# Reading an antibody interface with MshK

How does one binding surface accommodate charged side chains, exposed backbone and small hydrophobic patches, all side by side? Covering a nonpolar patch is usually favorable, but covering a polar group takes away its water, and the binder must offer something in return. This is the problem posed by our target, the MSHA biogenesis protein MshK from Comamonadaceae.

The target sequence, which may be one domain of the protein: MALAFGSTLVTQGASAQVTEPQRIPPISAKAQRGVLRVLAPPEVLMDGQPARLAPGARIRDRNNLMVVSGALLGQELVVRYTRDPLGLVHEVWILRASEAAAGMPPQPAPTPY

The starting binder, an antibody Fv: VH: QVQLLESGAVLARPGTSVKISCKASGFTSTYGDDHWVKQRPGQGLEWIGGNVPYLGKTMYDPKFQGRVTITADTSTSTVFMELSSLRSEDTAVYYCARSQMLLHAYWGQGTLVTVSS VL: DIQMTQSPSSLSASVGDRVTITCKASQDIDESLSWYQQKPEKAPKSLIYYAALLADGVPSRFSGSGSGTDYTLTISSLQPEDFATYYCLQSNSSPWTFGGGTKVEIK

Residues are numbered sequentially along each chain, so the numbers may differ from standard antibody schemes. All structures and outcomes here come from computational predictions of the interface, and none is measured. Each trial edits the template, meaning the best design so far, and is compared with it.

## The light-chain contacts and the neighboring CDR-H3

What happens when light-chain L53W puts a large aromatic ring into CDR-L2?

Prediction: The variant is a far poorer predicted binder. In the template, light-chain Leu53 rests against the target's helical Ala100 and Ala101. With tryptophan, the antibody cannot be placed reliably, so there are no new contacts to read. A plausible inference is that two alanines offer a shallow surface that suits leucine better than a broad, rigid ring.

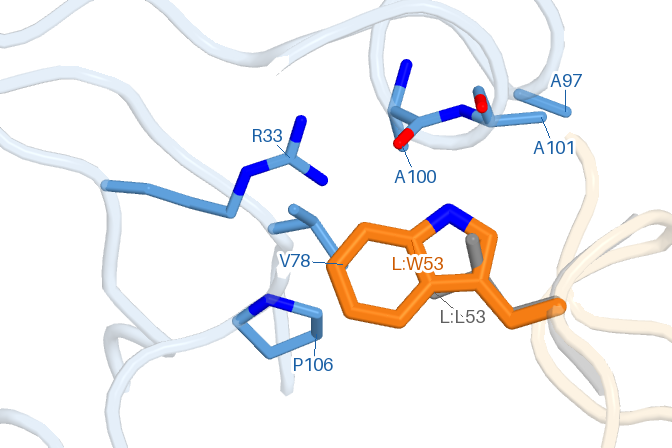
Light-chain L53W is laid onto the template's pose, with the old side chain gray, the new one orange and target residues, including Ala100 and Ala101, blue. Dashes in these pictures mark polar contacts in a single prediction; the description keeps to bonds found in a majority of the models.

How does heavy-chain L102R, which brings a positive charge into CDR-H3, compare?

Prediction: Predicted affinity falls. Heavy-chain Leu102 lies against the target's Val35, Glu76 and Val78, and its backbone hydrogen-bonds to Glu76. Arginine might seem a natural partner for that glutamate, yet it finds no lasting contact, probably because the valines favor a nonpolar neighbor. Elsewhere, light-chain Tyr50 gains contact with target Arg96, but heavy-chain Leu55 leaves target Leu39 and light-chain Asp30 loses its backbone hydrogen bond to target Arg62.

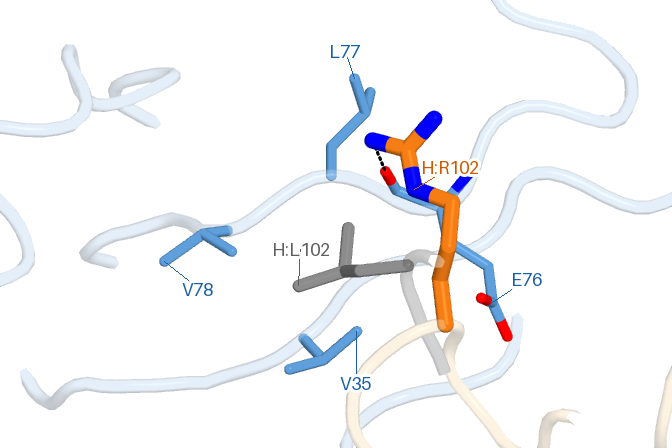
Heavy-chain L102R is shown with target Val35, Glu76, Leu77 and Val78.

What follows from reversing a charge in CDR-L1 with light-chain E31R?

Prediction: The edit is predicted to destabilize the complex greatly. Light-chain Glu31 forms a salt bridge with the target's Arg62, touches its Arg96 and Ala97, and hydrogen-bonds to the Ala97 backbone. The variant has no dependable binding geometry. Arginine is likely repelled by the two target arginines, and its side chain cannot accept a hydrogen bond as a carboxylate does.

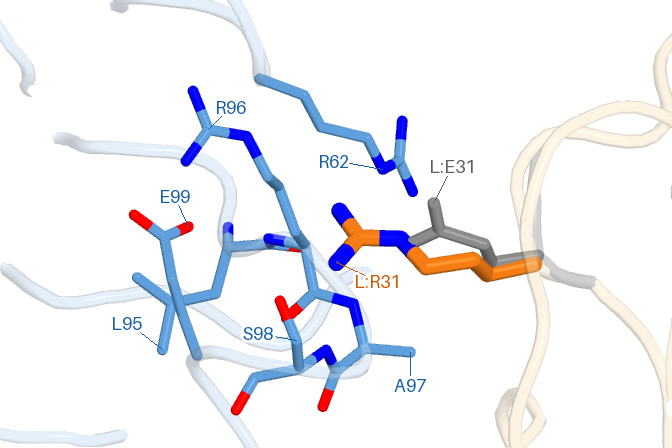
Light-chain E31R is overlaid on the template's pose near target Arg62, Arg96 and Ala97.

What does light-chain Y50L do by exchanging an aromatic side chain for an aliphatic one?

Prediction: Predicted binding is sharply reduced. Light-chain Tyr50 does two jobs on the target, covering Val78, Ala97 and Ala100 while hydrogen-bonding to Arg62 and the backbone of Leu95. How the variant sits is uncertain. Leucine lacks both the ring and the hydroxyl, and this trial cannot tell us which loss matters more.

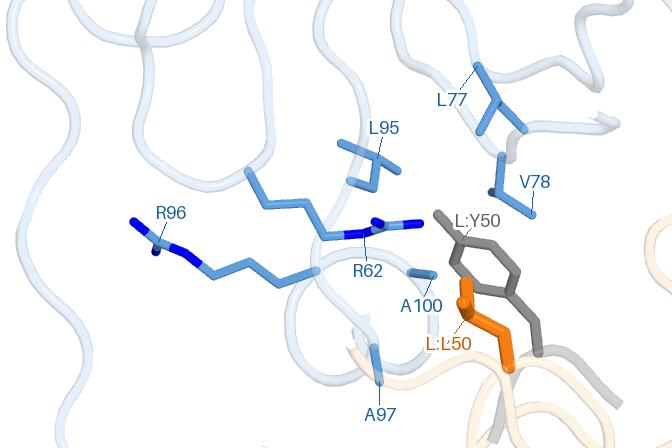
Light-chain Y50L appears among target Arg62, Val78, Leu95, Ala97 and Ala100.

And what of light-chain A52P, two residues along the same loop?

Prediction: Predicted affinity drops steeply. Light-chain Ala52 touches the target's Ala97, whereas the proline variant yields no trustworthy arrangement of the complex. Proline restricts the backbone and removes an amide hydrogen, so it may distort the loop that also presents light-chain Tyr50 and Leu53.

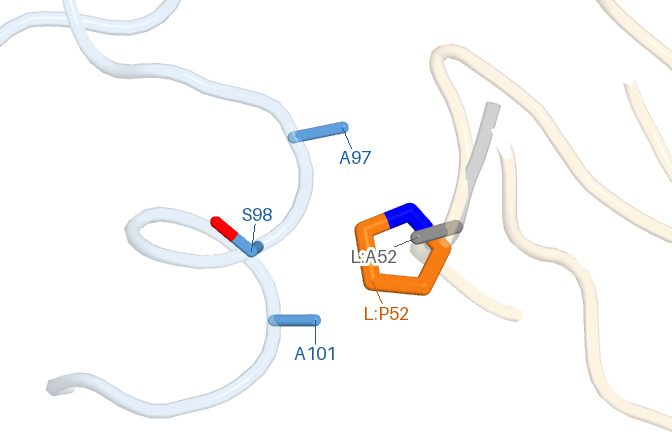
Light-chain A52P is superimposed on the template's pose beside target Ala97, Ser98 and Ala101.

## Around the target's Leu39 and Arg62

How does the complex respond to an acid in CDR-H2, introduced by heavy-chain L55D?

Prediction: This is a poorer predicted binder. Heavy-chain Leu55 nestles against the target's Leu39 and Gly74, while aspartate holds on to neither. A short, charged side chain presumably gains more from staying in water than from covering a leucine.

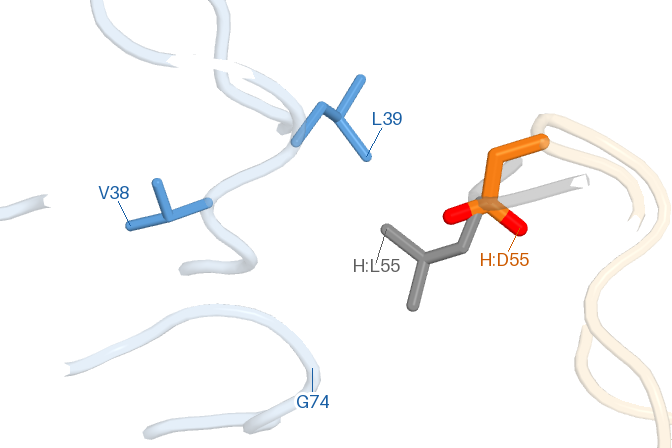
Heavy-chain L55D is shown with target Val38, Leu39 and Gly74.

What if light-chain E31H replaces the CDR-L1 glutamate with a mostly neutral ring?

Prediction: Predicted binding is greatly reduced. The template's salt bridge to target Arg62 and hydrogen bond to the target's Ala97 backbone give way to a complex too uncertain to interpret. Because histidine is usually uncharged, repulsion alone is unlikely to explain both this result and that of E31R. The acidic group itself seems to contribute.

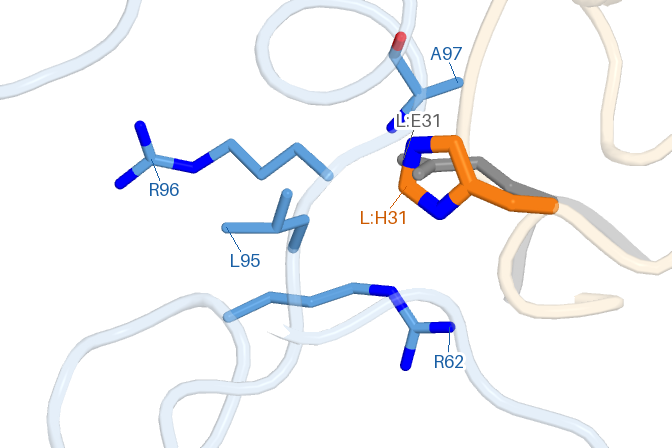
Light-chain E31H is laid onto the template's pose near target Arg62, Leu95, Arg96 and Ala97.

## The heavy-chain loops over Val35 and Leu45 of the target

What comes of changing adjacent CDR-H3 residues with heavy-chain Q100R+M101N?

Prediction: The pair is predicted to destabilize the complex. Heavy-chain Gln100 only grazes target Glu76, and its arginine replacement meets target Tyr113. Heavy-chain Met101 spans the target's Val35 and Asp47, but asparagine keeps only Asp47. The antibody also shifts, and light-chain Glu31 loses touch with target Arg96. Uncovering the valine may be costly, though we cannot separate the two edits.

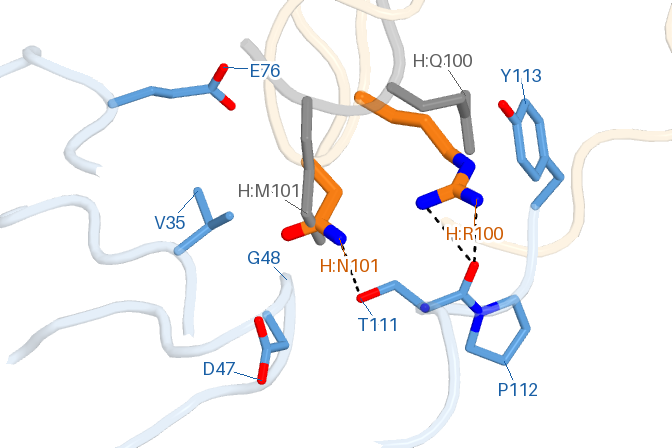
Heavy-chain Q100R+M101N is shown with target Val35, Asp47, Glu76 and Tyr113.

How does heavy-chain M101Q fare alone, with an amide closer to methionine in length?

Prediction: Predicted affinity falls. Glutamine keeps the contact with target Val35 but loses target Asp47, and the binder settles differently. Neither amide tried here reaches both residues, which suggests that methionine's flexible, nonpolar chain fits this stretch better.

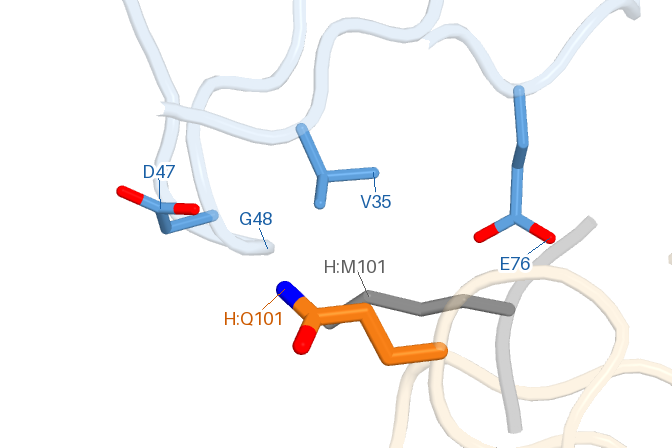
Heavy-chain M101Q appears beside target Val35, Asp47, Gly48 and Glu76.

What happens when heavy-chain Y54K trades a CDR-H2 ring for a flexible, charged chain?

Prediction: Predicted binding is improved, and this variant replaces the starting design as the template. Tyrosine and lysine both lean on the target's Leu45, so the contacts do not explain the gain. Lysine's methylene groups can cover a hydrophobic neighbor while its charged tip stays in water, which may be why the contact survives.

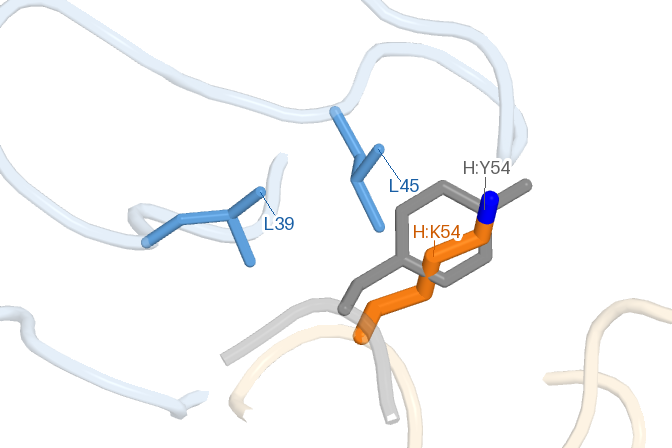
Heavy-chain Y54K is shown with target Leu39 and Leu45.

## Across the light-chain loops

What should we expect from light-chain L53H+N92Q, which alters CDR-L2 and CDR-L3 together?

Prediction: The result is a much poorer predicted binder. In the template, light-chain Leu53 covers target Ala100 and Ala101, while light-chain Asn92 has no consistent partner on the target. The variant cannot be positioned with confidence. Together with L53W, this hints that rings suit the alanine patch poorly, but N92Q may share responsibility.

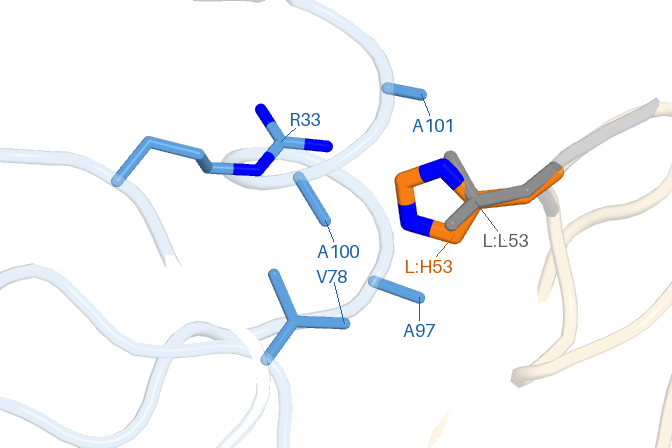
Light-chain L53H is overlaid on the template's pose near target Ala97, Ala100 and Ala101.

How does light-chain E31Y behave, with a phenol in place of the carboxylate?

Prediction: Predicted affinity declines. Tyrosine lies against the target's Arg62, Arg96 and Ala97, but makes neither glutamate's salt bridge nor its hydrogen bond to the Ala97 backbone. The antibody moves, and light-chain Asp30 loses its backbone hydrogen bond to target Arg62. Touching the same residues apparently does not make up for the lost polar interactions.

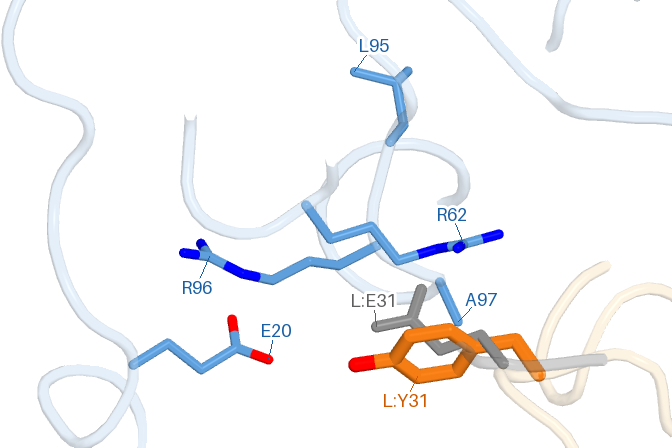
Light-chain E31Y appears among target Arg62, Leu95, Arg96 and Ala97.

What is the effect of light-chain W96Y, which puts a smaller aromatic residue in CDR-L3?

Prediction: The edit is predicted to stabilize the complex, and it joins heavy-chain Y54K in the template. Neither tryptophan nor tyrosine makes sustained contact with the target, so direct contacts offer no explanation. This position usually lies near the junction of the heavy and light chains, and it might influence how their loops are supported.

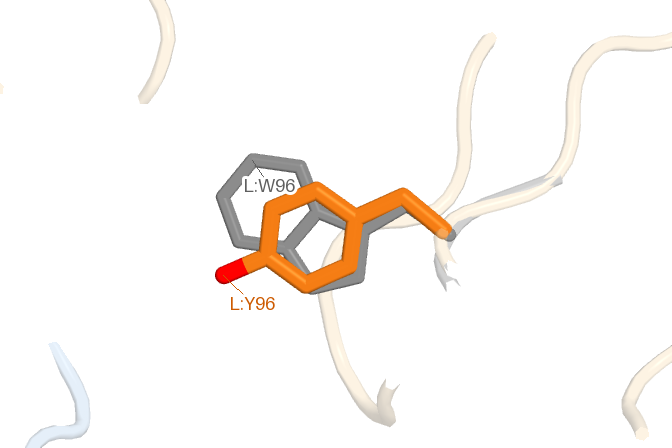
Light-chain W96Y is shown with the earlier binder laid onto the new pose and no target residue close enough to draw.

## The base of CDR-H3 and the tip of CDR-H2

What does heavy-chain Y106L do at the end of CDR-H3?

Prediction: Predicted binding is severely reduced. Neither residue engages the target consistently, yet the binder changes position and light-chain Glu31 parts from target Arg96. That loss hardly accounts for so large an effect. The tyrosine may brace the loop or the pairing of the two antibody domains.

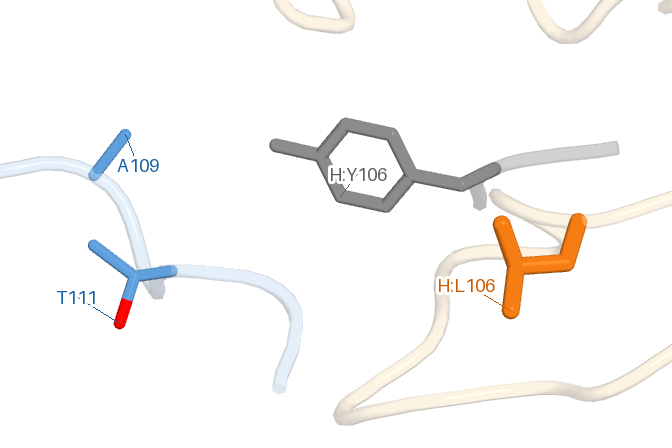
Heavy-chain Y106L is shown with target Ala109 and Thr111.

How does CDR-H2 respond to the larger side chain of heavy-chain L55Y?

Prediction: Predicted affinity falls a long way. Leucine's contacts with target Leu39 and Gly74 disappear, and tyrosine establishes none of its own. Heavy-chain Pro53 now meets target Arg37, while heavy-chain Lys54 leaves target Leu45 and forms a backbone-to-backbone hydrogen bond with target Gly74. Since aspartate also loses ground here, the position appears to favor a nonpolar side chain of about leucine's size.

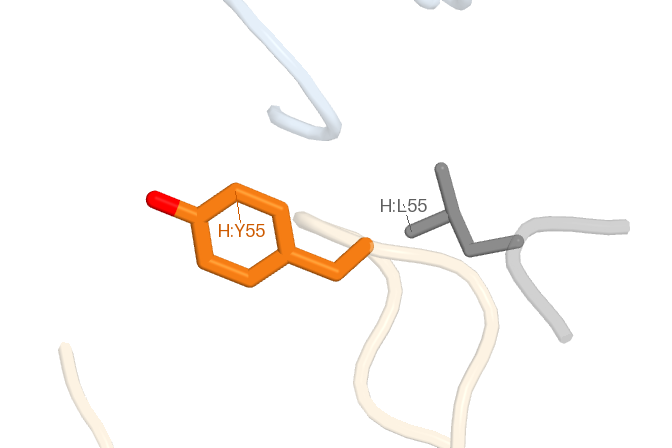
Heavy-chain L55Y is shown with the earlier binder superimposed on the new pose and no target residue within drawing range.

## The CDR-L1 and CDR-H1 contacts

What happens when light-chain E31D+S32Y shortens the acid and enlarges its neighbor?

Prediction: The variant is a better predicted binder, and both edits enter the template. Light-chain Asp31 still touches target Ala97 and hydrogen-bonds to its backbone, but gives up the salt bridge to target Arg62 and the contact with target Arg96. Light-chain Ser32 has no regular target partner, whereas Tyr32 lies against target Glu76 and hydrogen-bonds to its backbone. The antibody repositions, and heavy-chain Met101 picks up target Tyr113.

The new tyrosine contacts may outweigh what is lost, but neither edit is tested alone. We can say that the salt bridge is dispensable in this combination.

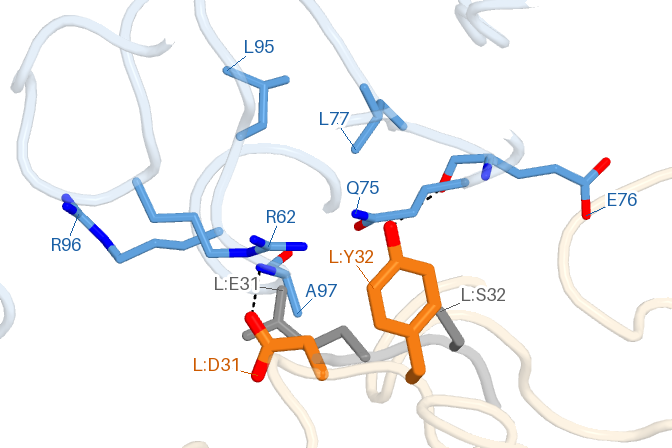
Light-chain E31D+S32Y is shown with target Arg62, Glu76, Arg96 and Ala97.

What does heavy-chain T28K do by adding a positive charge to CDR-H1?

Prediction: Predicted binding is essentially unchanged, and the template keeps threonine. Heavy-chain Thr28 only brushes target Tyr113, and lysine finds no stable partner. Heavy-chain Met101 also loses its contact with Tyr113, suggesting that these contacts with the end of the target chain contribute little.

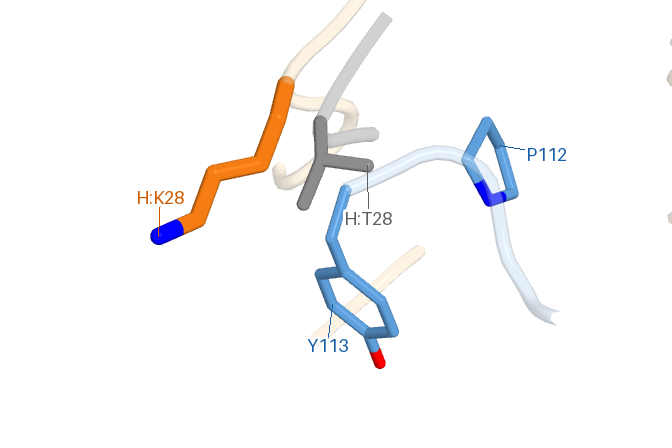
Heavy-chain T28K appears near target Pro112 and Tyr113, with the earlier binder laid onto the new pose.

## The whole interface

The best design overall carries heavy-chain Y54K and light-chain E31D+S32Y+W96Y. It is a far better predicted binder than the starting antibody, and its interface is modelled with confidence.

Its sequence: VH: QVQLLESGAVLARPGTSVKISCKASGFTSTYGDDHWVKQRPGQGLEWIGGNVPKLGKTMYDPKFQGRVTITADTSTSTVFMELSSLRSEDTAVYYCARSQMLLHAYWGQGTLVTVSS VL: DIQMTQSPSSLSASVGDRVTITCKASQDIDDYLSWYQQKPEKAPKSLIYYAALLADGVPSRFSGSGSGTDYTLTISSLQPEDFATYYCLQSNSSPYTFGGGTKVEIK

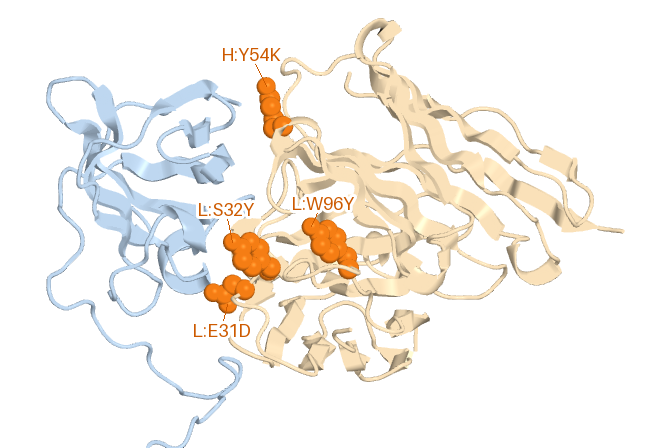
The whole final complex is shown with the target pale blue, the binder pale orange and the side chains that differ from the start as orange spheres.

So what does MshK want from a binder? On the light chain, the predictions favor Tyr50, which combines nonpolar contact with hydrogen bonds, alongside Ala52 and an aliphatic Leu53 facing the target's helical alanines. They also favor an acid at light-chain position 31 that can hydrogen-bond to the target's Ala97 backbone. The best version tried is aspartate paired with light-chain Tyr32, which reaches the backbone of target Glu76.

On the heavy chain, the predictions favor nonpolar, nonaromatic side chains at Leu55, Met101 and Leu102, covering the target's Leu39, Val35 and Val78 respectively. Lysine is preferred to tyrosine at heavy-chain position 54. Heavy-chain Tyr31 hydrogen-bonds to target Arg37 and Glu76, and heavy-chain Asp33 forms a salt bridge with that same arginine, though no trial tests either residue. Away from direct contact, tyrosine is favored at both light-chain position 96 and heavy-chain position 106.

The predictions argue against putting charges or amides in place of the three aliphatic heavy-chain residues, and against rings at heavy-chain position 55 or light-chain position 53. They also disfavor proline at light-chain position 52, leucine in place of light-chain Tyr50 or heavy-chain Tyr106, and loss of the acid at light-chain position 31.